A phenylalanine in the loop that ends the target's chain is the landmark of this site, with other hydrophobic side chains spread over nearby helices and a second loop. The target is a bacterial DUF2384 domain-containing protein, and the design is a helical minibinder of 83 residues.

Target sequence: MSSQVIREILEGKKRPENYELMALTRKGLQKSAVVDVARAFGMSGEEFCRLLPISWRTIQRYQADRLMDSHLTDHLVRLVMIFAQVVDVFGTPEDAAGWLKTPILALGSAQPIEFLDTNAGIQIVKTILLRIEHGVFS

Starting binder: MPSEEAIERFIEAIKRAHRSPNPERIAERVLRRTPEEARRARRIVAVAFMAGEGGEEFLRKMLEKLSEEELRELIRLLERALR

Backbone model:
């Protein structure tokens, strides 16, 4: 169930409310959610876990039904939500992943995906995304 | 799906814009003349001007979603802004 919800959000088929996100975060997600989000980003599990406060090796040792704690789940949910926001702008998960890997001049030609390891970096990417959505260059 | 010739012409115009003294001003001039309801076209202009070296593949993918007419209009606006 939780894994289906995450997949729907990543595909732009569901726009969860904040209470739903809070409940999901407090409940925790299974490690399959990490795999699903990594796949949406077009990254290996090892690459993707560089954006999370846990190593890929550690996640792999979890039993399938073990729930991640709220801190780790919150990080993952934030990545899901920024991804969904990119899907909203570009229309498909494939294009969202493509844009996240596109060098951006305002980021010193770094890719937006490189900024998603911190909340401040996520806010920088959101600002760029809003400029694109509204066609603003200042 | 627009012609390959139109796609190449747009990309060459973007490259010319990036070599100009003030690419940001060129982008603003194009966006000012692009209808607000043409949201996909406006996003494509924004991506084109924001993308660094290595972003051409993604830009081409976006351009393929326009009609020939839409892309030709963007080319006209961009080339006008470059003058």
């Amino acid at each position: 169930m939780s894994s289906q919800v995450i997949r729907e959000i990543l595909e732009g088929k569901k726009r969860p409310e904040n209470y739903e996100l809070m409940a999901l975060t407090r409940k925790g997600l299974q490690k399959s959610a990490v795999v699903d989000v990594a796949r949406a980003f077009g990254m290996s599990g090892e690459e993707f876990c560089r954006l999370l406060p846990i190593s890929w090796r550690t996640i792999q040792r979890y039993q399938a039904d073990r729930l991640m704690d709220s801190h780790l789940t919150d990080h993952l949910v934030r990545l899901v939500m920024i991804f969904a926001q990119v899907v909203d702008v570009f229309g498909t998960p494939e294009d969202a992943a493509g844009w996240l890997k596109t060098p951006i001049l305002a980021l010193g030609s770094a890719q937006p995906i490189e900024f998603l390891d911190t909340n401040a970096g996520i806010q920088i990417v959101k600002t760029i995304l809003l400029r694109i959505e509204h066609g603003v260059f200042s | 799906m627009p012609s390959e010739e139109a796609i190449e012409r747009f990309i060459e115009a973007i490259k010319r814009a990036h070599r100009s003294p003030n690419p940001e001003r060129i982008a603003e001039r194009v966006l000012r003349r692009t209808p607000e309801e043409a949201r996909r076209a406006r996003r494509i202009v924004a991506v084109a001007f924001m993308a660094g070296e290595g972003g051409e593949e993604f830009l081409r993918k976006m351009l393929e979603k326009l009609s020939e007419e839409e892309l030709r209009e963007l080319i006209r606006l961009l080339e006008r802004a470059l003058r």

Every structure and every change in binding described here is computed, not measured. Residues numbered up to 83 are the binder's in what follows, and those from Val89 onward are the target's. Each variant is built on the running best, initially the starting binder.

Q: The binder's Leu31, in helix 2, rests on the target's Gly135 and Phe137, and Ala46, in helix 3, on Ile132. Is Leu31→Met + Ala46→Val predicted to bind more strongly?

A: No, predicted binding is comparable, so neither replacement is kept. Met31 has the same partners and Val46 adds Gly135 and Phe137, but Glu24 leaves Phe137, perhaps offsetting the gain.

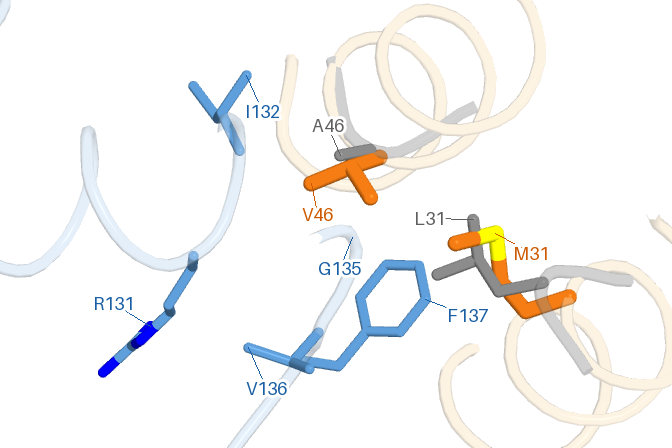
Ala46→Val and Leu31→Met beside Ile132, Gly135 and Phe137, with old side chains gray, new ones orange and target residues blue. Throughout, dashed lines are the polar contacts of just the one model drawn; the text follows the consensus of the predictions, so the two can differ.

Q: Glu24 touches Phe137. Met50, in helix 3, lies against Arg131, Ile132 and Phe137 and shares a backbone hydrogen bond with Leu105. Phe58, in helix 4, meets Phe90, Asp95, Gly98 and Trp99. Is Glu24→Asn + Met50→Ile + Phe58→Lys a downgrade?

A: Yes, a large predicted downgrade. No reliable bound arrangement emerges. A charge among Phe58's aromatic neighbors could be costly, but the three effects cannot be separated.

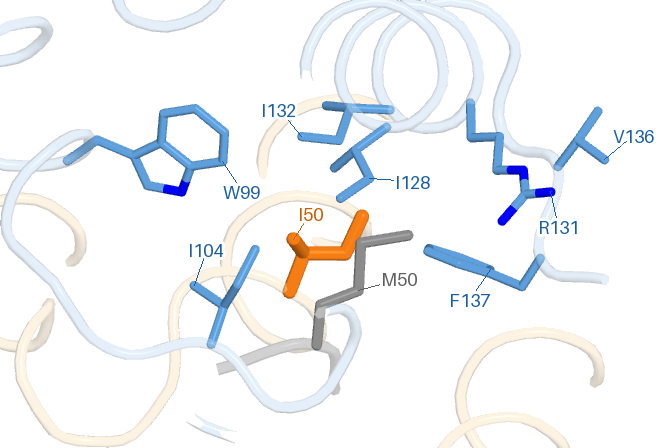
Met50→Ile near the target's Ile104, Arg131, Ile132 and Phe137.

Q: Phe49, in helix 3, leans on Phe137, while Glu53, in the following loop, grazes Pro103. Does Phe49→Leu + Glu53→Arg help, hurt or change nothing?

A: It hurts predicted binding. Arg53 still grazes Pro103, but Leu49 trades Phe137 for a faint touch on Leu105, and Met50 loses Arg131. The missing contact between rings is a plausible cause.

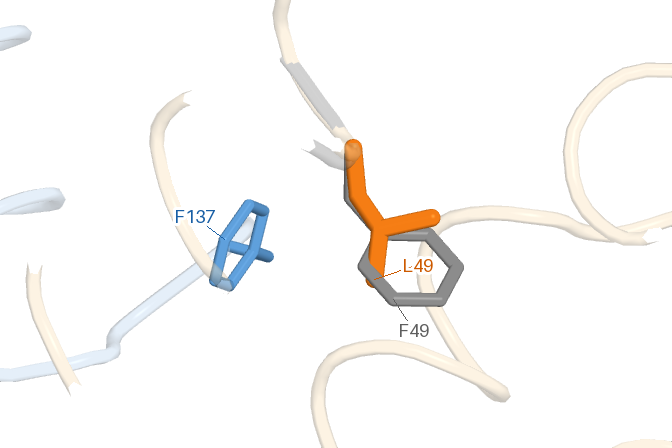
Phe49→Leu beside the target's Phe137.

Q: Arg42, in helix 3, just brushes His134 and Gly135. Is Arg42→Lys predicted to bind more strongly?

A: Yes, the prediction is stronger, and this becomes the running best. Lys42 keeps the positive charge and makes no lasting target contact, so the contacts leave the gain unexplained.

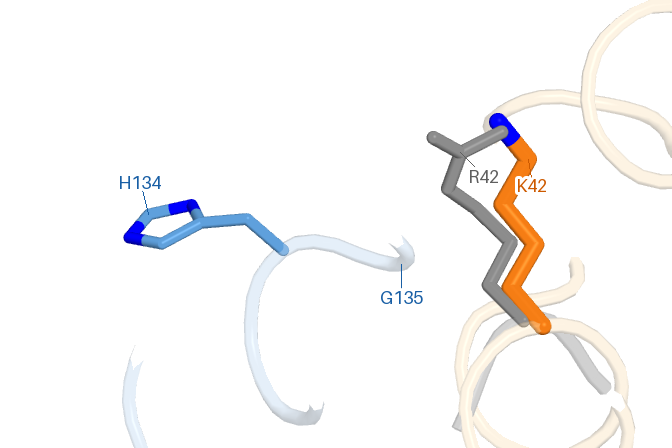
Arg42→Lys near the target's His134 and Gly135.

Q: Ala41, in helix 3, has no regular target partner, and Met62, in helix 4, lies on Phe90 and Asp95. Should Ala41→Ser + Met62→Gln count as a downgrade?

A: No, it is a predicted upgrade, and both replacements carry forward. Ser41 stays clear of the target and Gln62 only skims Phe90 and Asp95. A polar amide may suit the aspartate's surroundings, though neither replacement can claim the credit alone.

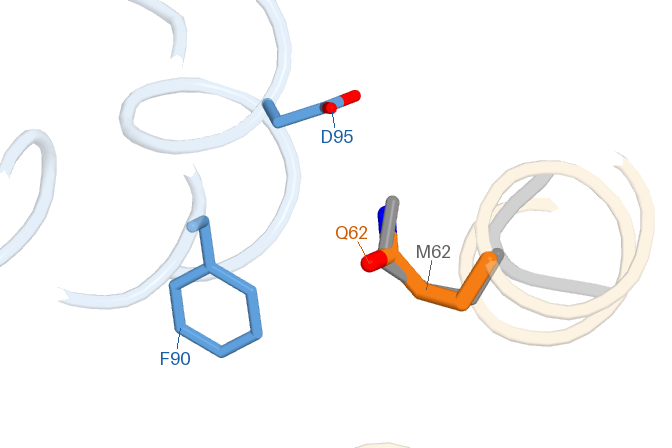
Met62→Gln beside the target's Phe90 and Asp95.

Q: Glu24, in helix 2, rests on Phe137, and the loop residue Ala51 lightly touches Thr102, Pro103 and Leu105. Is Glu24→Gly + Ala51→Pro helpful, harmful or neutral?

A: Very harmful, by prediction. Gly24 loses contact, and Pro51 skims Pro103, Ile104 and Leu105. Ala46 gains Phe137, but Arg43 and Val47 leave Ile132 and Met50 leaves Arg131. Glycine may loosen the helix while proline constrains the loop.

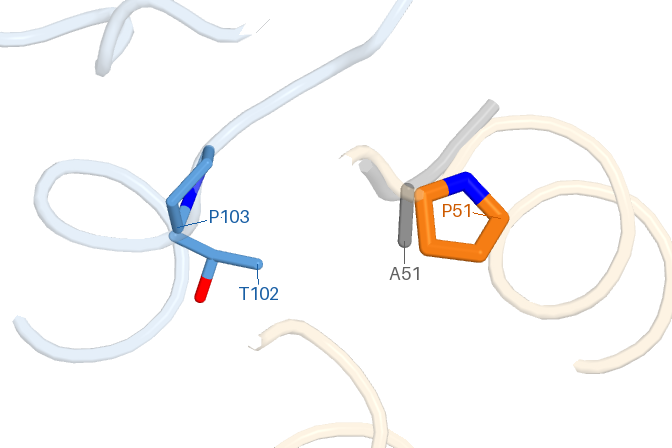
Ala51→Pro beside the target's Thr102 and Pro103.

Q: Ala51 grazes Thr102, Pro103 and Leu105, and Gly54, in the same loop, grazes Pro103. Is Ala51→Phe + Gly54→Phe expected to bind more strongly?

A: No, it is expected to bind far more weakly. The binder cannot be placed with confidence. Possibly two bulky rings do not fit where the binder and target loops meet.

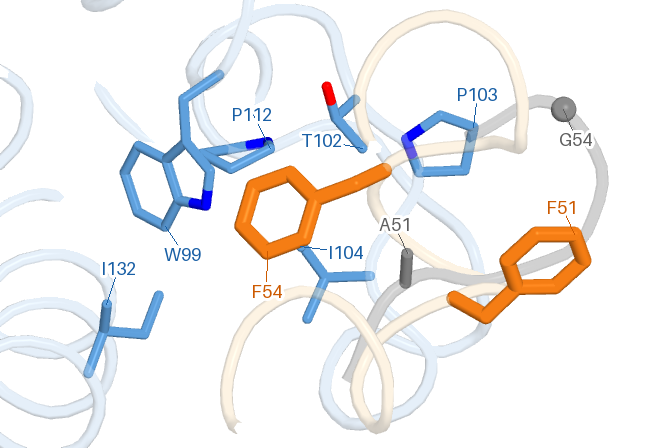
Gly54→Phe and Ala51→Phe, laid onto the earlier design's pose, near the target's Trp99, Thr102, Pro103 and Ile104.

Q: Glu24 touches Phe137, and Met50 sits among Arg131, Ile132 and Phe137. Is Glu24→Val + Met50→Trp a step down from the running best?

A: Yes, a steep predicted drop. Val24 hardly reaches Phe137. Trp50 keeps the backbone bond to Leu105 and adds Ile104, Ala106 and Ile128, but both it and Val47 lose Ile132. The large ring may push helix 3 out of place.

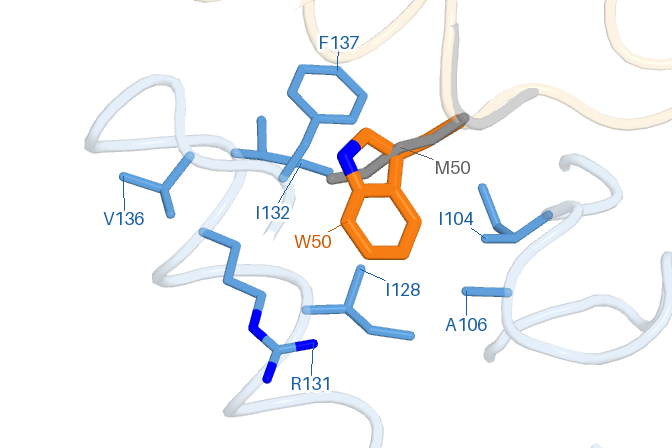
Met50→Trp among the target's Ile104, Ile128, Ile132 and Phe137.

Q: Lys42 now brushes Gly135, and Phe58 nestles against Phe90, Asp95, Gly98, Trp99 and Thr102. Does Lys42→Arg + Phe58→Tyr help, hurt or do neither?

A: It hurts predicted binding badly. Arg42 brushes His134 and Gly135. Tyr58 hydrogen-bonds to the Asp95 backbone but loses Phe90, Gln62 also bonds to Asp95, and Val47 leaves Ile132. Undoing the favorable lysine probably explains part of the loss.

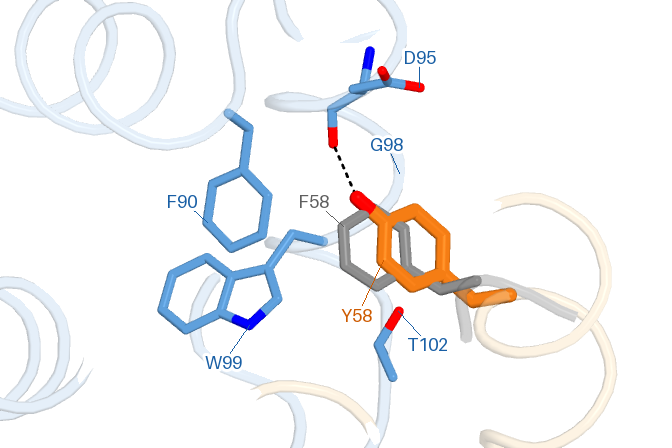
Phe58→Tyr among the target's Phe90, Asp95 and Trp99.

Q: Met50's side chain contacts Arg131, Ile132 and Phe137. Is Met50→Val, alone, predicted to strengthen binding?

A: No, predicted binding weakens. Val50 retains Ile132, Phe137 and the backbone bond, exchanging Arg131 for Ile104. Flexible methionine seems to fit this hollow better than a short, branched side chain, consistent with the losses in the isoleucine and tryptophan variants.

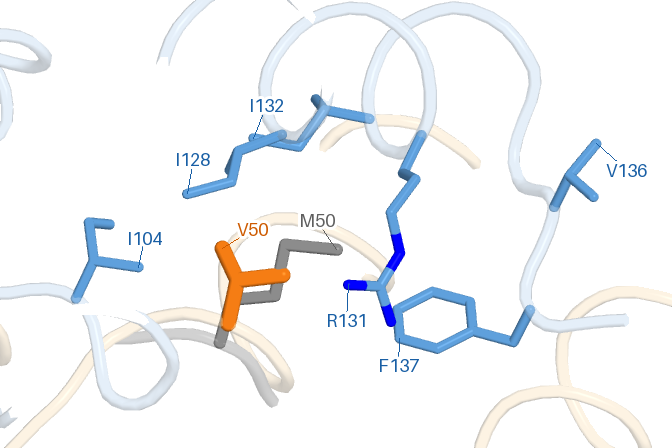
Met50→Val among the target's Ile104, Arg131, Ile132 and Phe137.

Q: Glu24 lies on Phe137 and Leu31 on Gly135, while Gly54 grazes Pro103. Should Glu24→Asp + Leu31→Lys + Gly54→Pro be considered a downgrade?

A: Yes, a severe one in the prediction. Asp24 merely brushes Ser138, Lys31 adds Phe137, and Pro54 settles against Pro103. Gly52 loses its backbone hydrogen bond to Pro103, so proline may be reshaping the loop, though the helix 2 replacements could matter too.

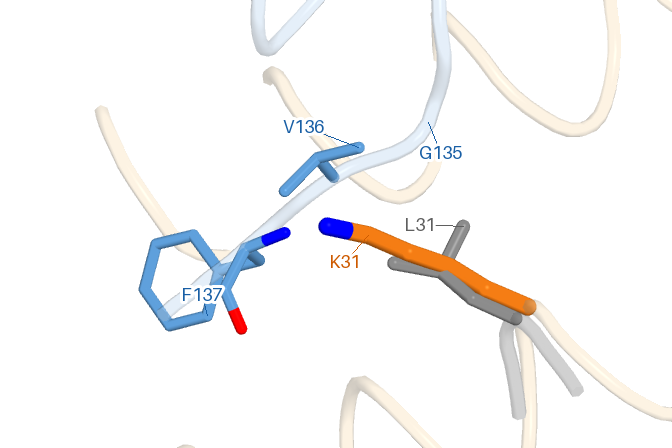
Leu31→Lys beside the target's Gly135, Val136 and Phe137.

Q: Ala46 touches Ile132, Ala51 skims Thr102, Pro103 and Leu105, and Arg80, in helix 5, has no steady target partner. How does Ala46→Val + Ala51→Ser + Arg80→Glu rate: helpful, harmful or neutral?

A: Helpful, by prediction, and all three join the running best. Val46 covers Ile132, Gly135 and Val136, Ser51 skims Pro103 and Leu105, and Glu80 stays clear. Leu31 gains Val136 and Met50 gains Ile128. Gly52's backbone bond disappears here too, so it seems dispensable. Closer packing may contribute, but valine brings no gain when paired with Leu31→Met, so the credit remains unassigned.

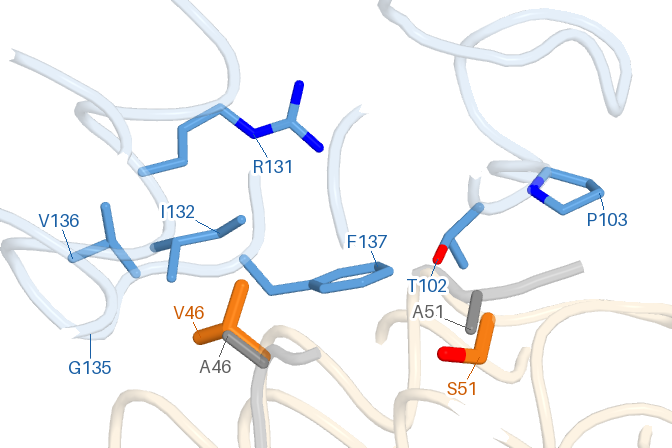
Ala46→Val and Ala51→Ser near the target's Pro103, Ile132, Gly135 and Val136.

Q: Val46 covers Ile132, Gly135 and Val136. In helix 4, Gln62 rests on Phe90, and Lys65 bonds to the Phe90 backbone and forms a salt bridge with Asp95. Is Val46→Phe + Gln62→Glu + Lys65→Tyr predicted to bind more strongly?

A: No, it is predicted to bind much more weakly. Phe46 adds Phe137 and Arg43 gains Phe90, but Leu31 loses Gly135 and Val136, and His18 loses Leu105. Tyr65 touches Asp95 without a salt bridge, and Glu62 brings a like charge close to it. Crowding and repulsion may both contribute.

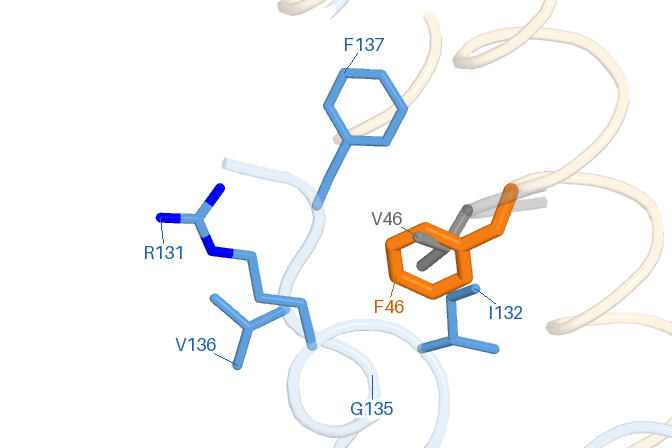
Val46→Phe against the target's Ile132, Gly135, Val136 and Phe137.

Q: Phe58 contacts Phe90, Asp95, Gly98, Trp99 and Thr102. Is Phe58→Tyr by itself a downgrade?

A: Yes, a predicted downgrade. Tyr58 keeps those partners and hydrogen-bonds to the Asp95 backbone, while Gln62 loses Phe90. In both tyrosine variants, the new bond may fail to repay the cost of stripping water from the hydroxyl.

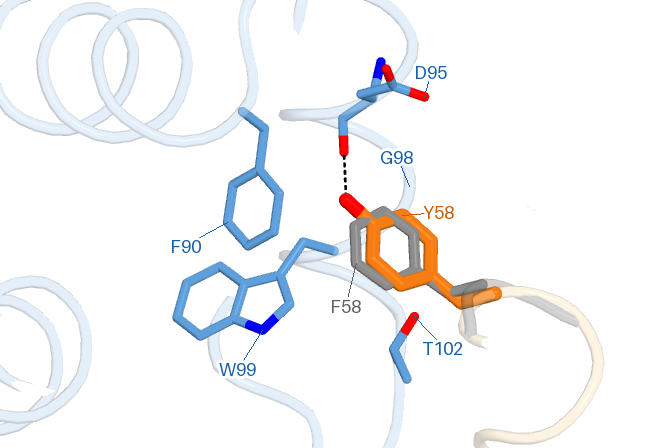
Phe58→Tyr with the target's Phe90, Asp95, Gly98, Trp99 and Thr102.

Q: His18, in helix 1, leans on Leu105, Lys42 brushes Gly135, and Val46 meets Ile132, Gly135 and Val136. Does His18→Trp + Lys42→His + Val46→Phe help, hurt or leave things level?

A: It greatly hurts computed binding. Trp18 loses contact and His42 still brushes Gly135. Phe46 adds Arg131 and Phe137, yet Leu31 again loses Gly135 and Val136, and Glu28 loses its hydrogen bond to Ser138. The ring may wedge the target's tail away from helix 2.

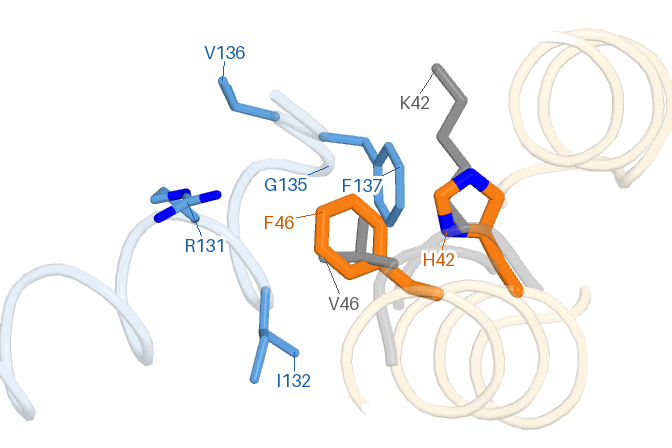
Val46→Phe and Lys42→His near the target's Arg131, Ile132, Gly135 and Phe137.

Q: In helix 3, Arg43 lies on Ile132 and Phe49 on Phe137, while helix 4's Lys65 holds Asp95 and the Phe90 backbone. Is Arg43→Ser + Phe49→Leu + Lys65→Leu expected to bind more strongly?

A: No, weaker binding is expected. Ser43 keeps Ile132 and bonds to its backbone, and Leu49 keeps Phe137 this time, but Leu65 loses both partners. The missing salt bridge is a likely cost, and leucine may be an imperfect substitute for the ring at 49.

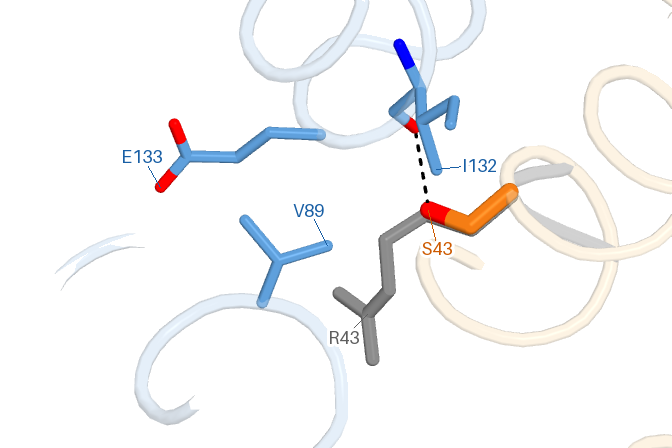
Arg43→Ser near the target's Val89, Ile132 and Glu133.

Q: Glu28, in helix 2, hydrogen-bonds to Ser138, Arg43 touches Ile132, and Val46 meets Ile132, Gly135 and Val136. Is Glu28→Gln + Arg43→Tyr + Val46→Tyr a downgrade?

A: Yes, a large computed downgrade. Gln28 only grazes Phe137, Tyr43 adds Val89, and Tyr46 bonds to the backbones of Arg131, Gly135, Val136 and Phe137. His18 and Leu31 lose the same partners as in both Phe46 variants, suggesting too much bulk at 46, although no variant isolates it.

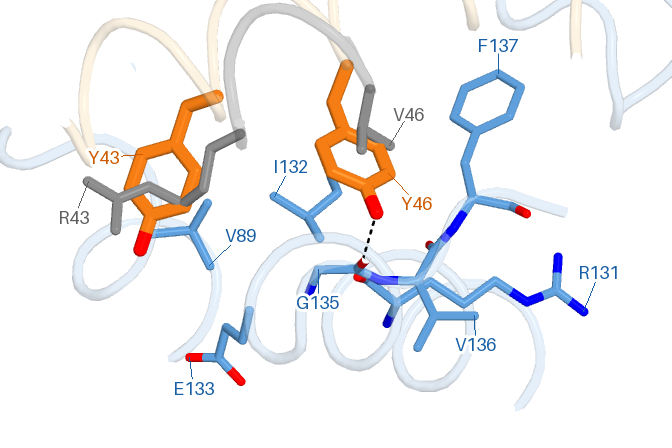
Val46→Tyr and Arg43→Tyr near the target's Val89, Arg131, Ile132 and Phe137.

Q: The loop residue Gly52 lightly touches Pro103 and Leu105, and Lys65 engages Asp95 and the Phe90 backbone. Is Gly52→Met + Lys65→Asn helpful, harmful or neutral?

A: Harmful, according to the prediction. Met52 reaches Leu105 and Ser109, but Asn65 makes no lasting contact and Leu31 loses Val136. The added packing apparently cannot make up for these losses.

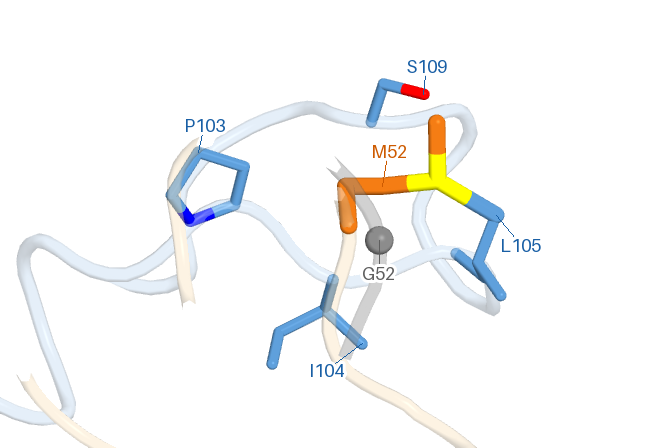
Gly52→Met near the target's Pro103, Leu105 and Ser109.

The overall best carries Ala41→Ser + Arg42→Lys + Ala46→Val + Ala51→Ser + Met62→Gln + Arg80→Glu. It is predicted to bind far better than the start, with a confidently modelled interface.

Final binder: MPSEEAIERFIEAIKRAHRSPNPERIAERVLRRTPEEARRSKRIVVVAFMSGEGGEEFLRKQLEKLSEEELRELIRLLEEALR

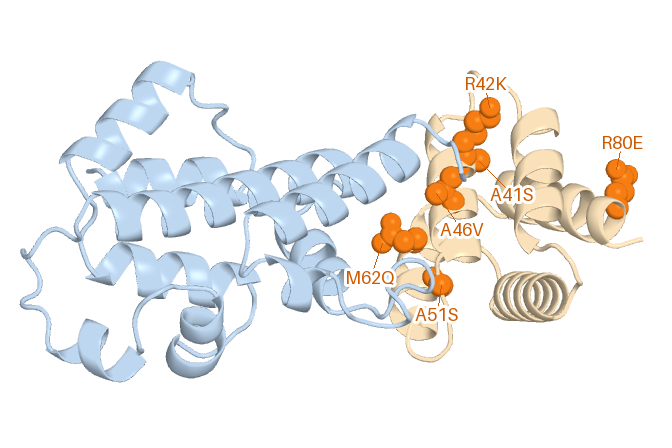
The whole final complex, with the target pale blue, the binder pale orange and side chains that differ from the start as orange spheres.

The predictions favor a closely fitted hydrophobic face against the target's Ile132 and the tail around Phe137: flexible methionine at binder position 50, phenylalanine at 49, leucine at 31 and compact valines at 46 and 47. His18 on Leu105, Glu24 and Ala27 on Phe137, and Glu28 on Ser138 complete that side. Around the target's Phe90, Asp95 and Trp99, they favor phenylalanine at 58, neutral glutamine at 62 and a positive lysine at 65. Single replacements support Met50, Phe58 and, for unclear reasons, Lys42; the rest is inferred from contacts and combined replacements.

The predictions disfavor a hydroxyl on the ring at 58 and a short, branched side chain at 50. Less certainly, they argue against aromatic rings at 46 or 50, proline or bulky residues in the loop from 51 to 54, a negative charge beside Asp95, and removing Lys65. They favor side chains that fit while leaving their neighbors' contacts intact, even over ones that make more contacts of their own.